A nanobody against a Streptomyces plasmid stabilization protein

The starting design was a nanobody of 121 residues that could not be placed with confidence anywhere on its target, a plasmid stabilization protein from Streptomyces. All structures and effects on binding described here came from structure prediction, and none from a laboratory test.

Target sequence: MTWQVVWEPAALNAAVGHLKGDPHSVDALLRAADQLAENERPEGSRAWGAEHRRLHHGPWRILYRVDPDTRTVHIEHVGRTGA

Starting design: EVQLLESGGGEVQPGGSLRLSCAASGFTGSSLLNHWYRQAPGKQREWVSTIAYDGSIAYASSVKGRFTISRDNAKNTLYLQMSSLRAEDTAVYYCAKVTYDPDTFTIREYWGQGTLVTVKP

Each mutant was made from the current lead, meaning the best design up to that point, and was compared with it. The starting design was the first to hold that role.

The F105L mutant was built from the starting design and was predicted to be by far the stronger binder. The nanobody now took up a defined position, with Leu105 in its CDR3 loop hydrogen bonded, backbone to backbone, to Trp7 on a target strand. The leucine side chain lay against target Pro9. Phenylalanine has the same backbone groups, so the difference probably lay in how the smaller, more flexible side chain fitted beside the strand. This mutant became the current lead.

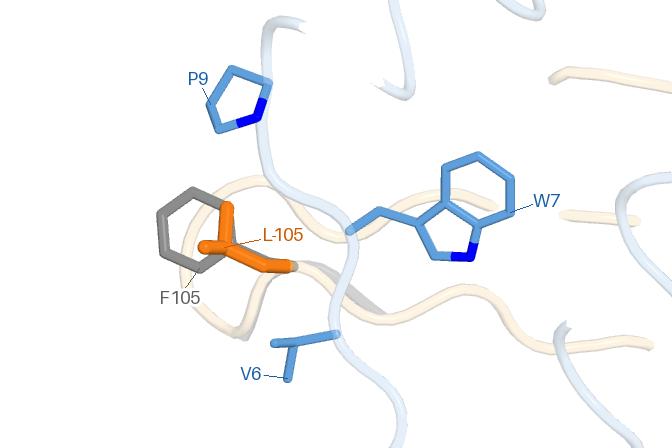
F105L, with the old side chain in gray, the new one in orange, and target Val6, Trp7 and Pro9 in blue. Throughout, dashed lines are the polar contacts of just the one model drawn; a bond that most other predictions lack is treated as absent in the text.

Together, A52I and Y100I left the nanobody a far weaker predicted binder and were dropped. In the lead, Ala52 of CDR2 rested on target Leu19, while Tyr100 of CDR3 touched target Leu12 and hydrogen bonded to the backbone of Trp7. The mutant could not be placed reliably. Crowding at position 52 or removal of the tyrosine hydroxyl could have been responsible.

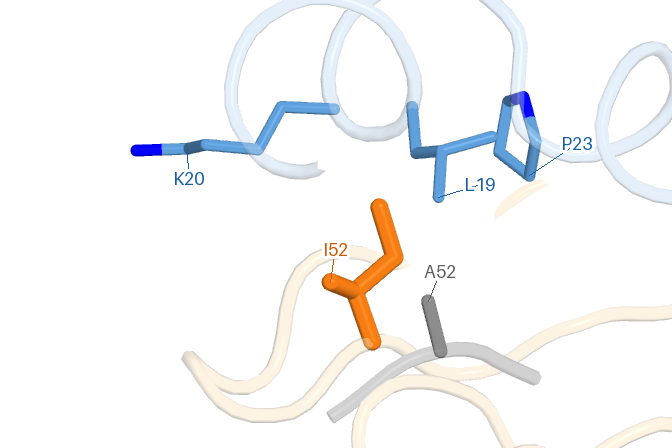
A52I beside target Leu19, Lys20 and Pro23.

When introduced into the current lead, L33I impaired predicted binding and was not kept. Leu33 of CDR1 had lain against target Asp27, whereas isoleucine met Leu19 instead. Binder Ser56 also lost its hydrogen bond to the Leu19 backbone and its contact with target Pro23. Moving the side chain's branch point seemed enough to disturb the neighboring loop.

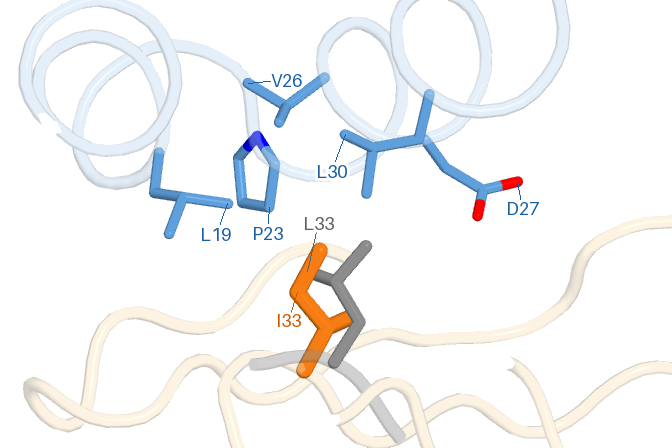
L33I among target Leu19, Pro23, Val26, Asp27 and Leu30.

With S56I and V98L, computed affinity fell far below that of the current lead, which stayed in place. Ser56 of CDR2 had bonded to the backbone of target Leu19 and nestled against Pro23, while Val98 of CDR3 only grazed target Asp27 and Leu30. No dependable binding position remained. Isoleucine lacks serine's hydroxyl, a plausible cause, though this pair could not separate the two mutations.

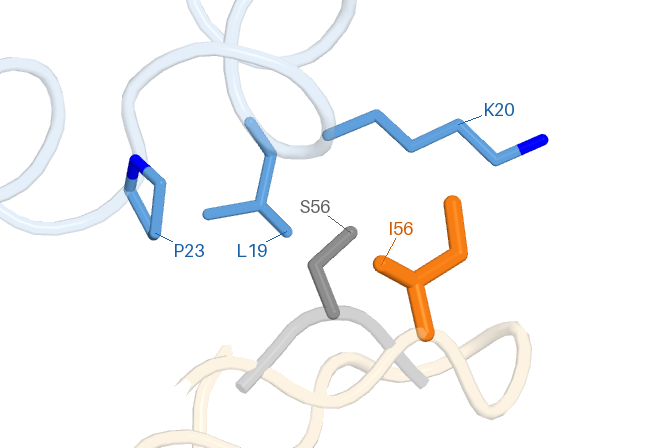
S56I with target Leu19, Lys20 and Pro23.

The mutant combining L105M and E109R was modelled as much the stronger binder and became the current lead. Met105 kept the backbone bond to target Trp7 but gave up the contact with Pro9. Glu109 of CDR3 had formed a salt bridge with target Arg31 while sitting near the like charge of Asp27. Arginine reversed this arrangement, pairing with Asp27 and lying along Arg31 despite their shared positive charge. Binder Tyr37 lost its hydrogen bonds to both. Pairing with Asp27 may have outweighed these costs, although E109R was not tested alone.

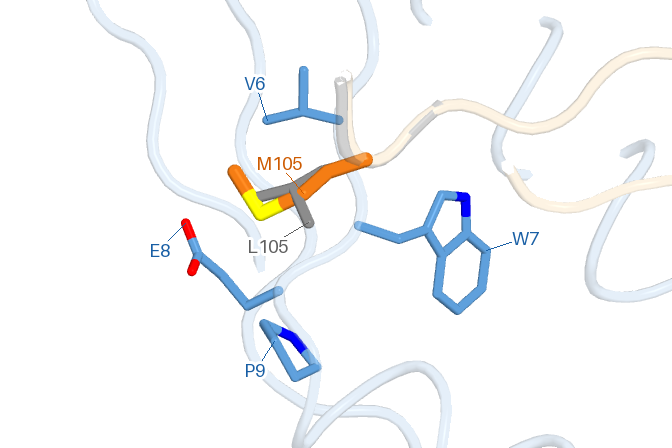
L105M alongside target Val6, Trp7, Glu8 and Pro9.

D54F and S56F made the nanobody a far weaker binder in the prediction, and neither was retained. In CDR2, Asp54 had touched target Leu19, but Phe54 found no steady partner. Phe56 reached target Leu19 and Lys20 at the expense of serine's hydrogen bond and its contact with Pro23, and binder Ala52 came away from Leu19. The rings were probably too bulky for a loop lying so close to the target.

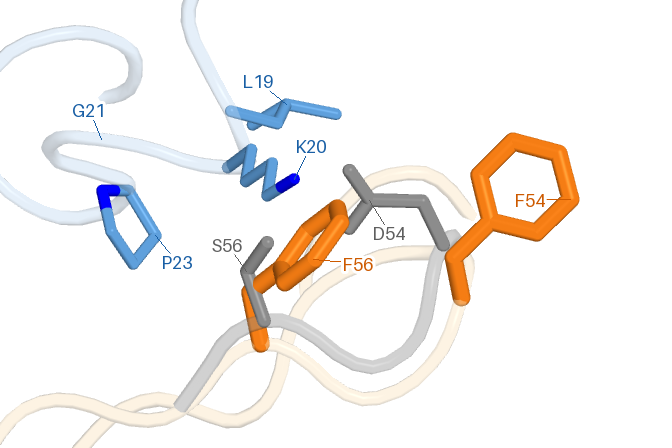
S56F and D54F near target Leu19, Lys20, Gly21 and Pro23.

Introduced together, Y53M and M105L had no appreciable effect on predicted binding, so the lead was unchanged. Met53 in CDR2 covered target Val16 and Leu19 as tyrosine had, suggesting that this nonpolar patch did not require a ring. Leu105 kept the backbone bond to target Trp7 and regained Pro9, and binder Asp54 gained a hydrogen bond to the backbone of target Lys20. These additions brought no evident net benefit.

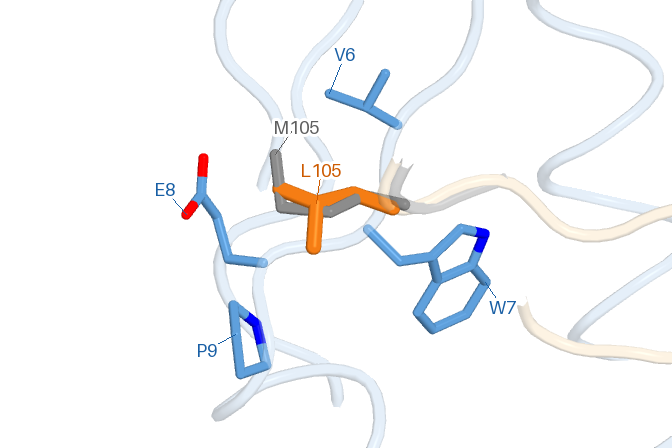
M105L next to target Val6, Trp7, Glu8 and Pro9.

For Y53M paired with T106I, predicted affinity improved over the current lead, and both mutations were carried forward. Met53 again lay on target Val16 and Leu19. In CDR3, Thr106 had only brushed target Gln4, Val5 and Val6, whereas isoleucine settled against Gln4, and neighboring Met105 gained contacts with target Val6 and Glu8. A closer fit along the strand was a likely explanation, although neither mutation was isolated.

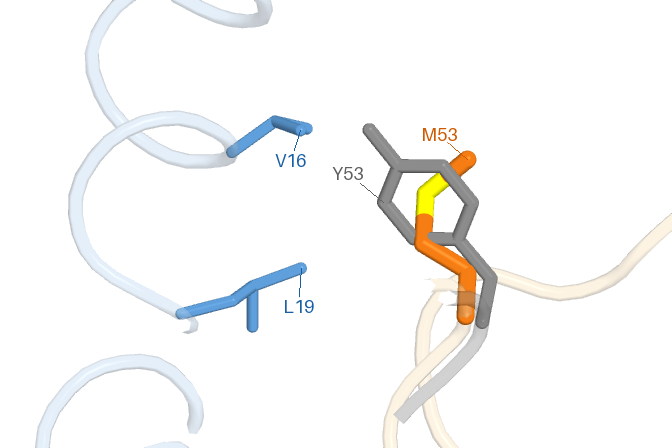
Y53M with target Val16 and Leu19.

The I106W mutant, built from this new lead, was predicted to be far weaker and was set aside. Where isoleucine had fitted against target Gln4, tryptophan left the placement of the whole nanobody uncertain. Its large, rigid ring system may have kept CDR3 from lying along the strand, but there were no reliable contacts to confirm this.

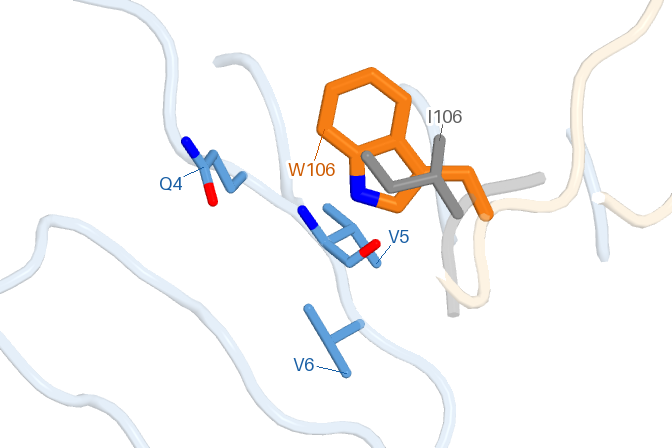
I106W beside target Gln4, Val5 and Val6.

Y100I and M105V left a much poorer predicted binder, and the lead stood. Ile100 still touched target Leu12 but could not make tyrosine's hydrogen bond to the Trp7 backbone. Val105 kept its backbone bond and contact with target Trp7, yet no longer reached Val6 or Glu8. Binder Met53 also lost target Val16. Both shorter, beta-branched side chains seemed to engage the strand less fully, though their shares of the loss were unknown.

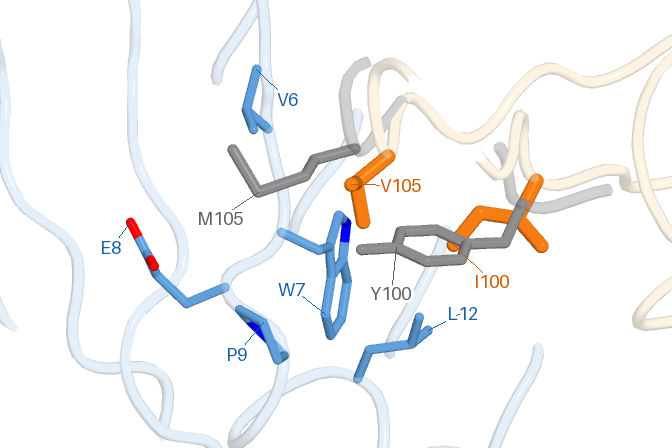
M105V and Y100I with target Val6, Trp7, Glu8, Pro9 and Leu12.

When placed in the current lead, R109Y weakened modelled binding and was not adopted. Tyrosine preserved the contact with target Arg31 and removed the repulsion between positive charges, but it forfeited the salt bridge to Asp27. That bridge was apparently worth more than relief from the repulsion.

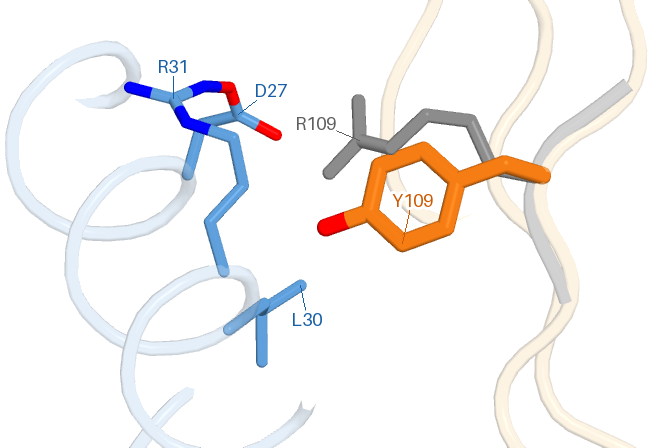
R109Y near target Asp27, Leu30 and Arg31.

With S56I alone, predicted affinity dropped sharply, and the lead was kept. Isoleucine touched target Lys20 and Pro23, but the hydrogen bond to the Leu19 backbone was gone, as was the contact between binder Asp54 and Leu19. This mutation could therefore do great harm without V98L. All the replacements of Ser56 pointed to a need for a small hydrogen bonding side chain.

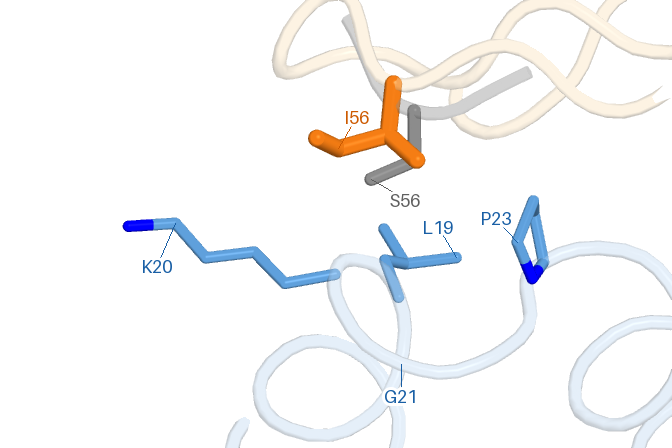
S56I among target Leu19, Lys20, Gly21 and Pro23.

The mutant carrying I106D and I107M was computed to be much weaker than the lead and was discarded. Asp106 lost target Gln4 and merely skimmed Val5. Met107 in CDR3 retained isoleucine's contacts with target Trp7 and Leu30 and added Leu12. The whole nanobody shifted, bringing its Leu32, Leu33 and Trp47 against target Val16, Leu19 and Pro23, respectively, while its Leu33 and His35 left target Asp27, breaking the histidine's hydrogen bond. A charge at position 106 may have loosened the hold on the strand, though Met107 could also have driven the shift.

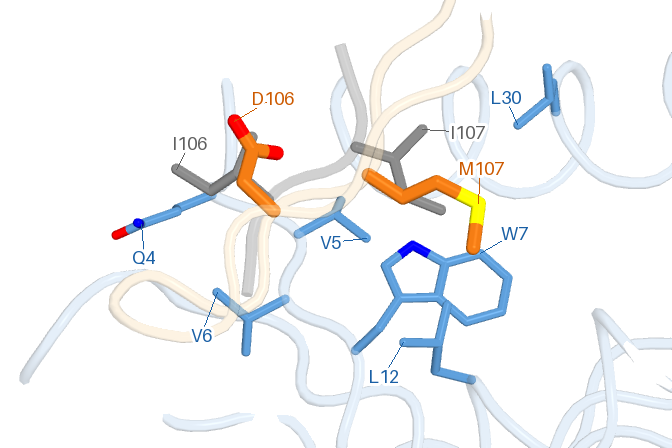
I107M and I106D with target Gln4, Val5, Val6, Trp7, Leu12 and Leu30.

H35N and R109F left the nanobody a weaker predicted binder and went no further. Asn35 in CDR1 kept a hydrogen bond to target Asp27 but lacked histidine's close fit against it. Phe109 spread over target Leu30, Arg31 and Asp34, with no salt bridge. Binder Tyr37 regained a hydrogen bond to Asp27, while Met53, Asp54 and Met105 lost target Val16, Leu19 and Val6, respectively. The result resembled that of R109Y, although H35N may have contributed.

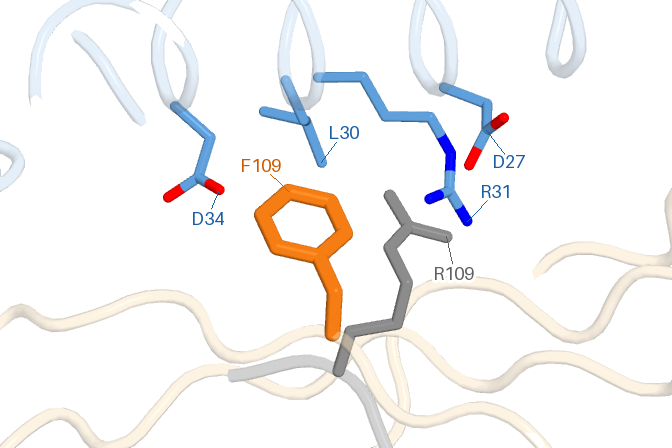
R109F beside target Asp27, Leu30, Arg31 and Asp34.

Introduced on its own, L33F impaired predicted binding, leaving the lead as it was. Leucine had touched target Asp27, and phenylalanine reached Leu19, Pro23, Val26 and Leu30 as well. Binder Arg109 even gained a salt bridge to target Asp34. The contacts did not explain the loss, though the ring may have been too large to sit comfortably against the helix.

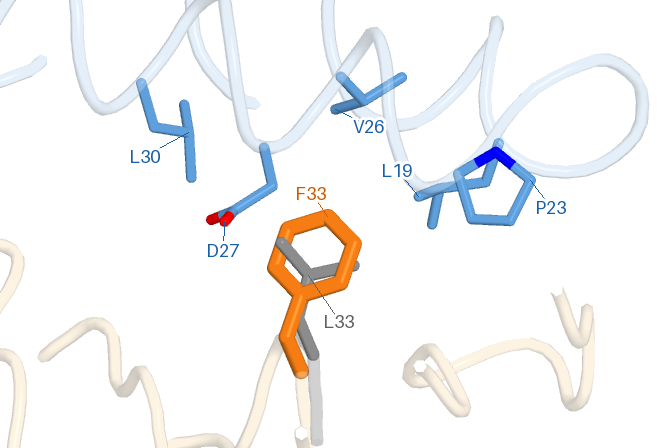
L33F among target Leu19, Pro23, Val26, Asp27 and Leu30.

With M105L, computed affinity stayed about level with the current lead, and methionine was retained. Leucine kept the backbone bond to target Trp7 and the contacts with Val6 and Trp7, exchanging Glu8 for Pro9. The near equivalence of these side chains suggested that E109R had supplied the gain when paired with L105M. It also implied that Y53M was close to neutral, making T106I the likelier source of their joint improvement.

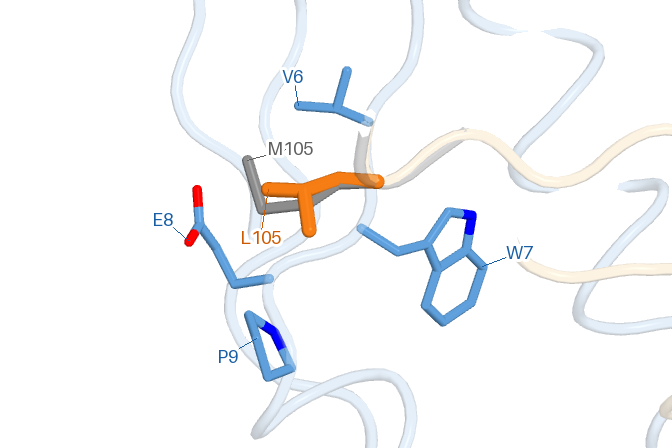
M105L alongside target Val6, Trp7, Glu8 and Pro9.

The Y100F mutant was built from the same lead and, being the weaker predicted binder, did not replace it. The ring still lay on target Leu12, but without the hydroxyl the hydrogen bond to the Trp7 backbone disappeared. Binder Met105 traded target Glu8 for Pro9, and binder Asp54 lost Leu19. So small a chemical change argued that the hydrogen bond itself mattered.

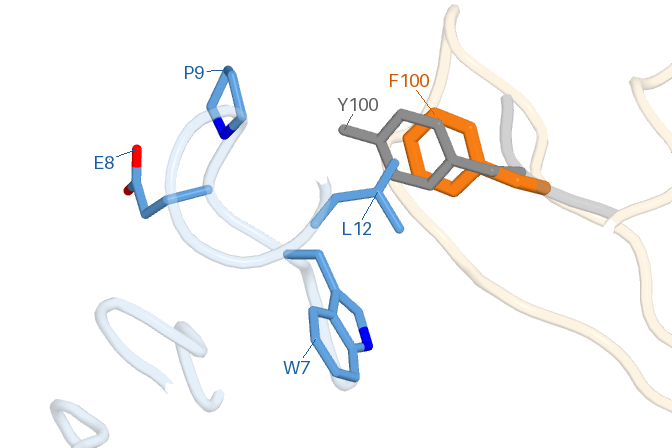
Y100F with target Trp7, Glu8, Pro9 and Leu12.

The best design overall was the lead established by Y53M and T106I. It differed from the start by Y53M, F105M, T106I and E109R, and was predicted to bind far better, through a confidently modelled interface.

Final design: EVQLLESGGGEVQPGGSLRLSCAASGFTGSSLLNHWYRQAPGKQREWVSTIAMDGSIAYASSVKGRFTISRDNAKNTLYLQMSSLRAEDTAVYYCAKVTYDPDTMIIRRYWGQGTLVTVKP

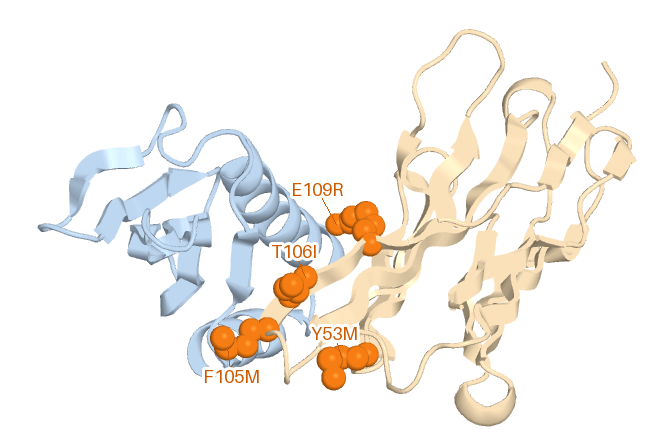
The whole final complex, with the target in pale blue, the binder in pale orange, and side chains that differ from the start as orange spheres.

The predictions favored a binder that held both the target's strand and its helical surface. Along the strand, this meant methionine or leucine at binder position 105, bonded through its backbone to target Trp7, and tyrosine at 100, offering a hydroxyl to Trp7 and a ring to Leu12. Isoleucines at 106 and 107 suited target Gln4 and the nonpolar patch of Trp7 and Leu30, respectively.

Around target Leu19 and Pro23, the favored CDR2 kept the small Ala52 and the hydrogen bonding Ser56 and Asp54, with methionine or tyrosine at 53 covering target Val16. Binder Thr50 and Ala58 also rested on Pro23, and framework Trp47 on target His24. Target Asp27 was best served by a salt bridge from Arg109, a hydrogen bond from His35 and contact with Leu33.

The predictions disfavored bulky nonpolar residues at binder position 56, tryptophan at 106, phenylalanine at 105, isoleucine or phenylalanine at 33, and loss of the hydroxyl at 100 or the positive charge at 109. Added nonpolar contact did not make up for losing a well placed hydrogen bond or salt bridge.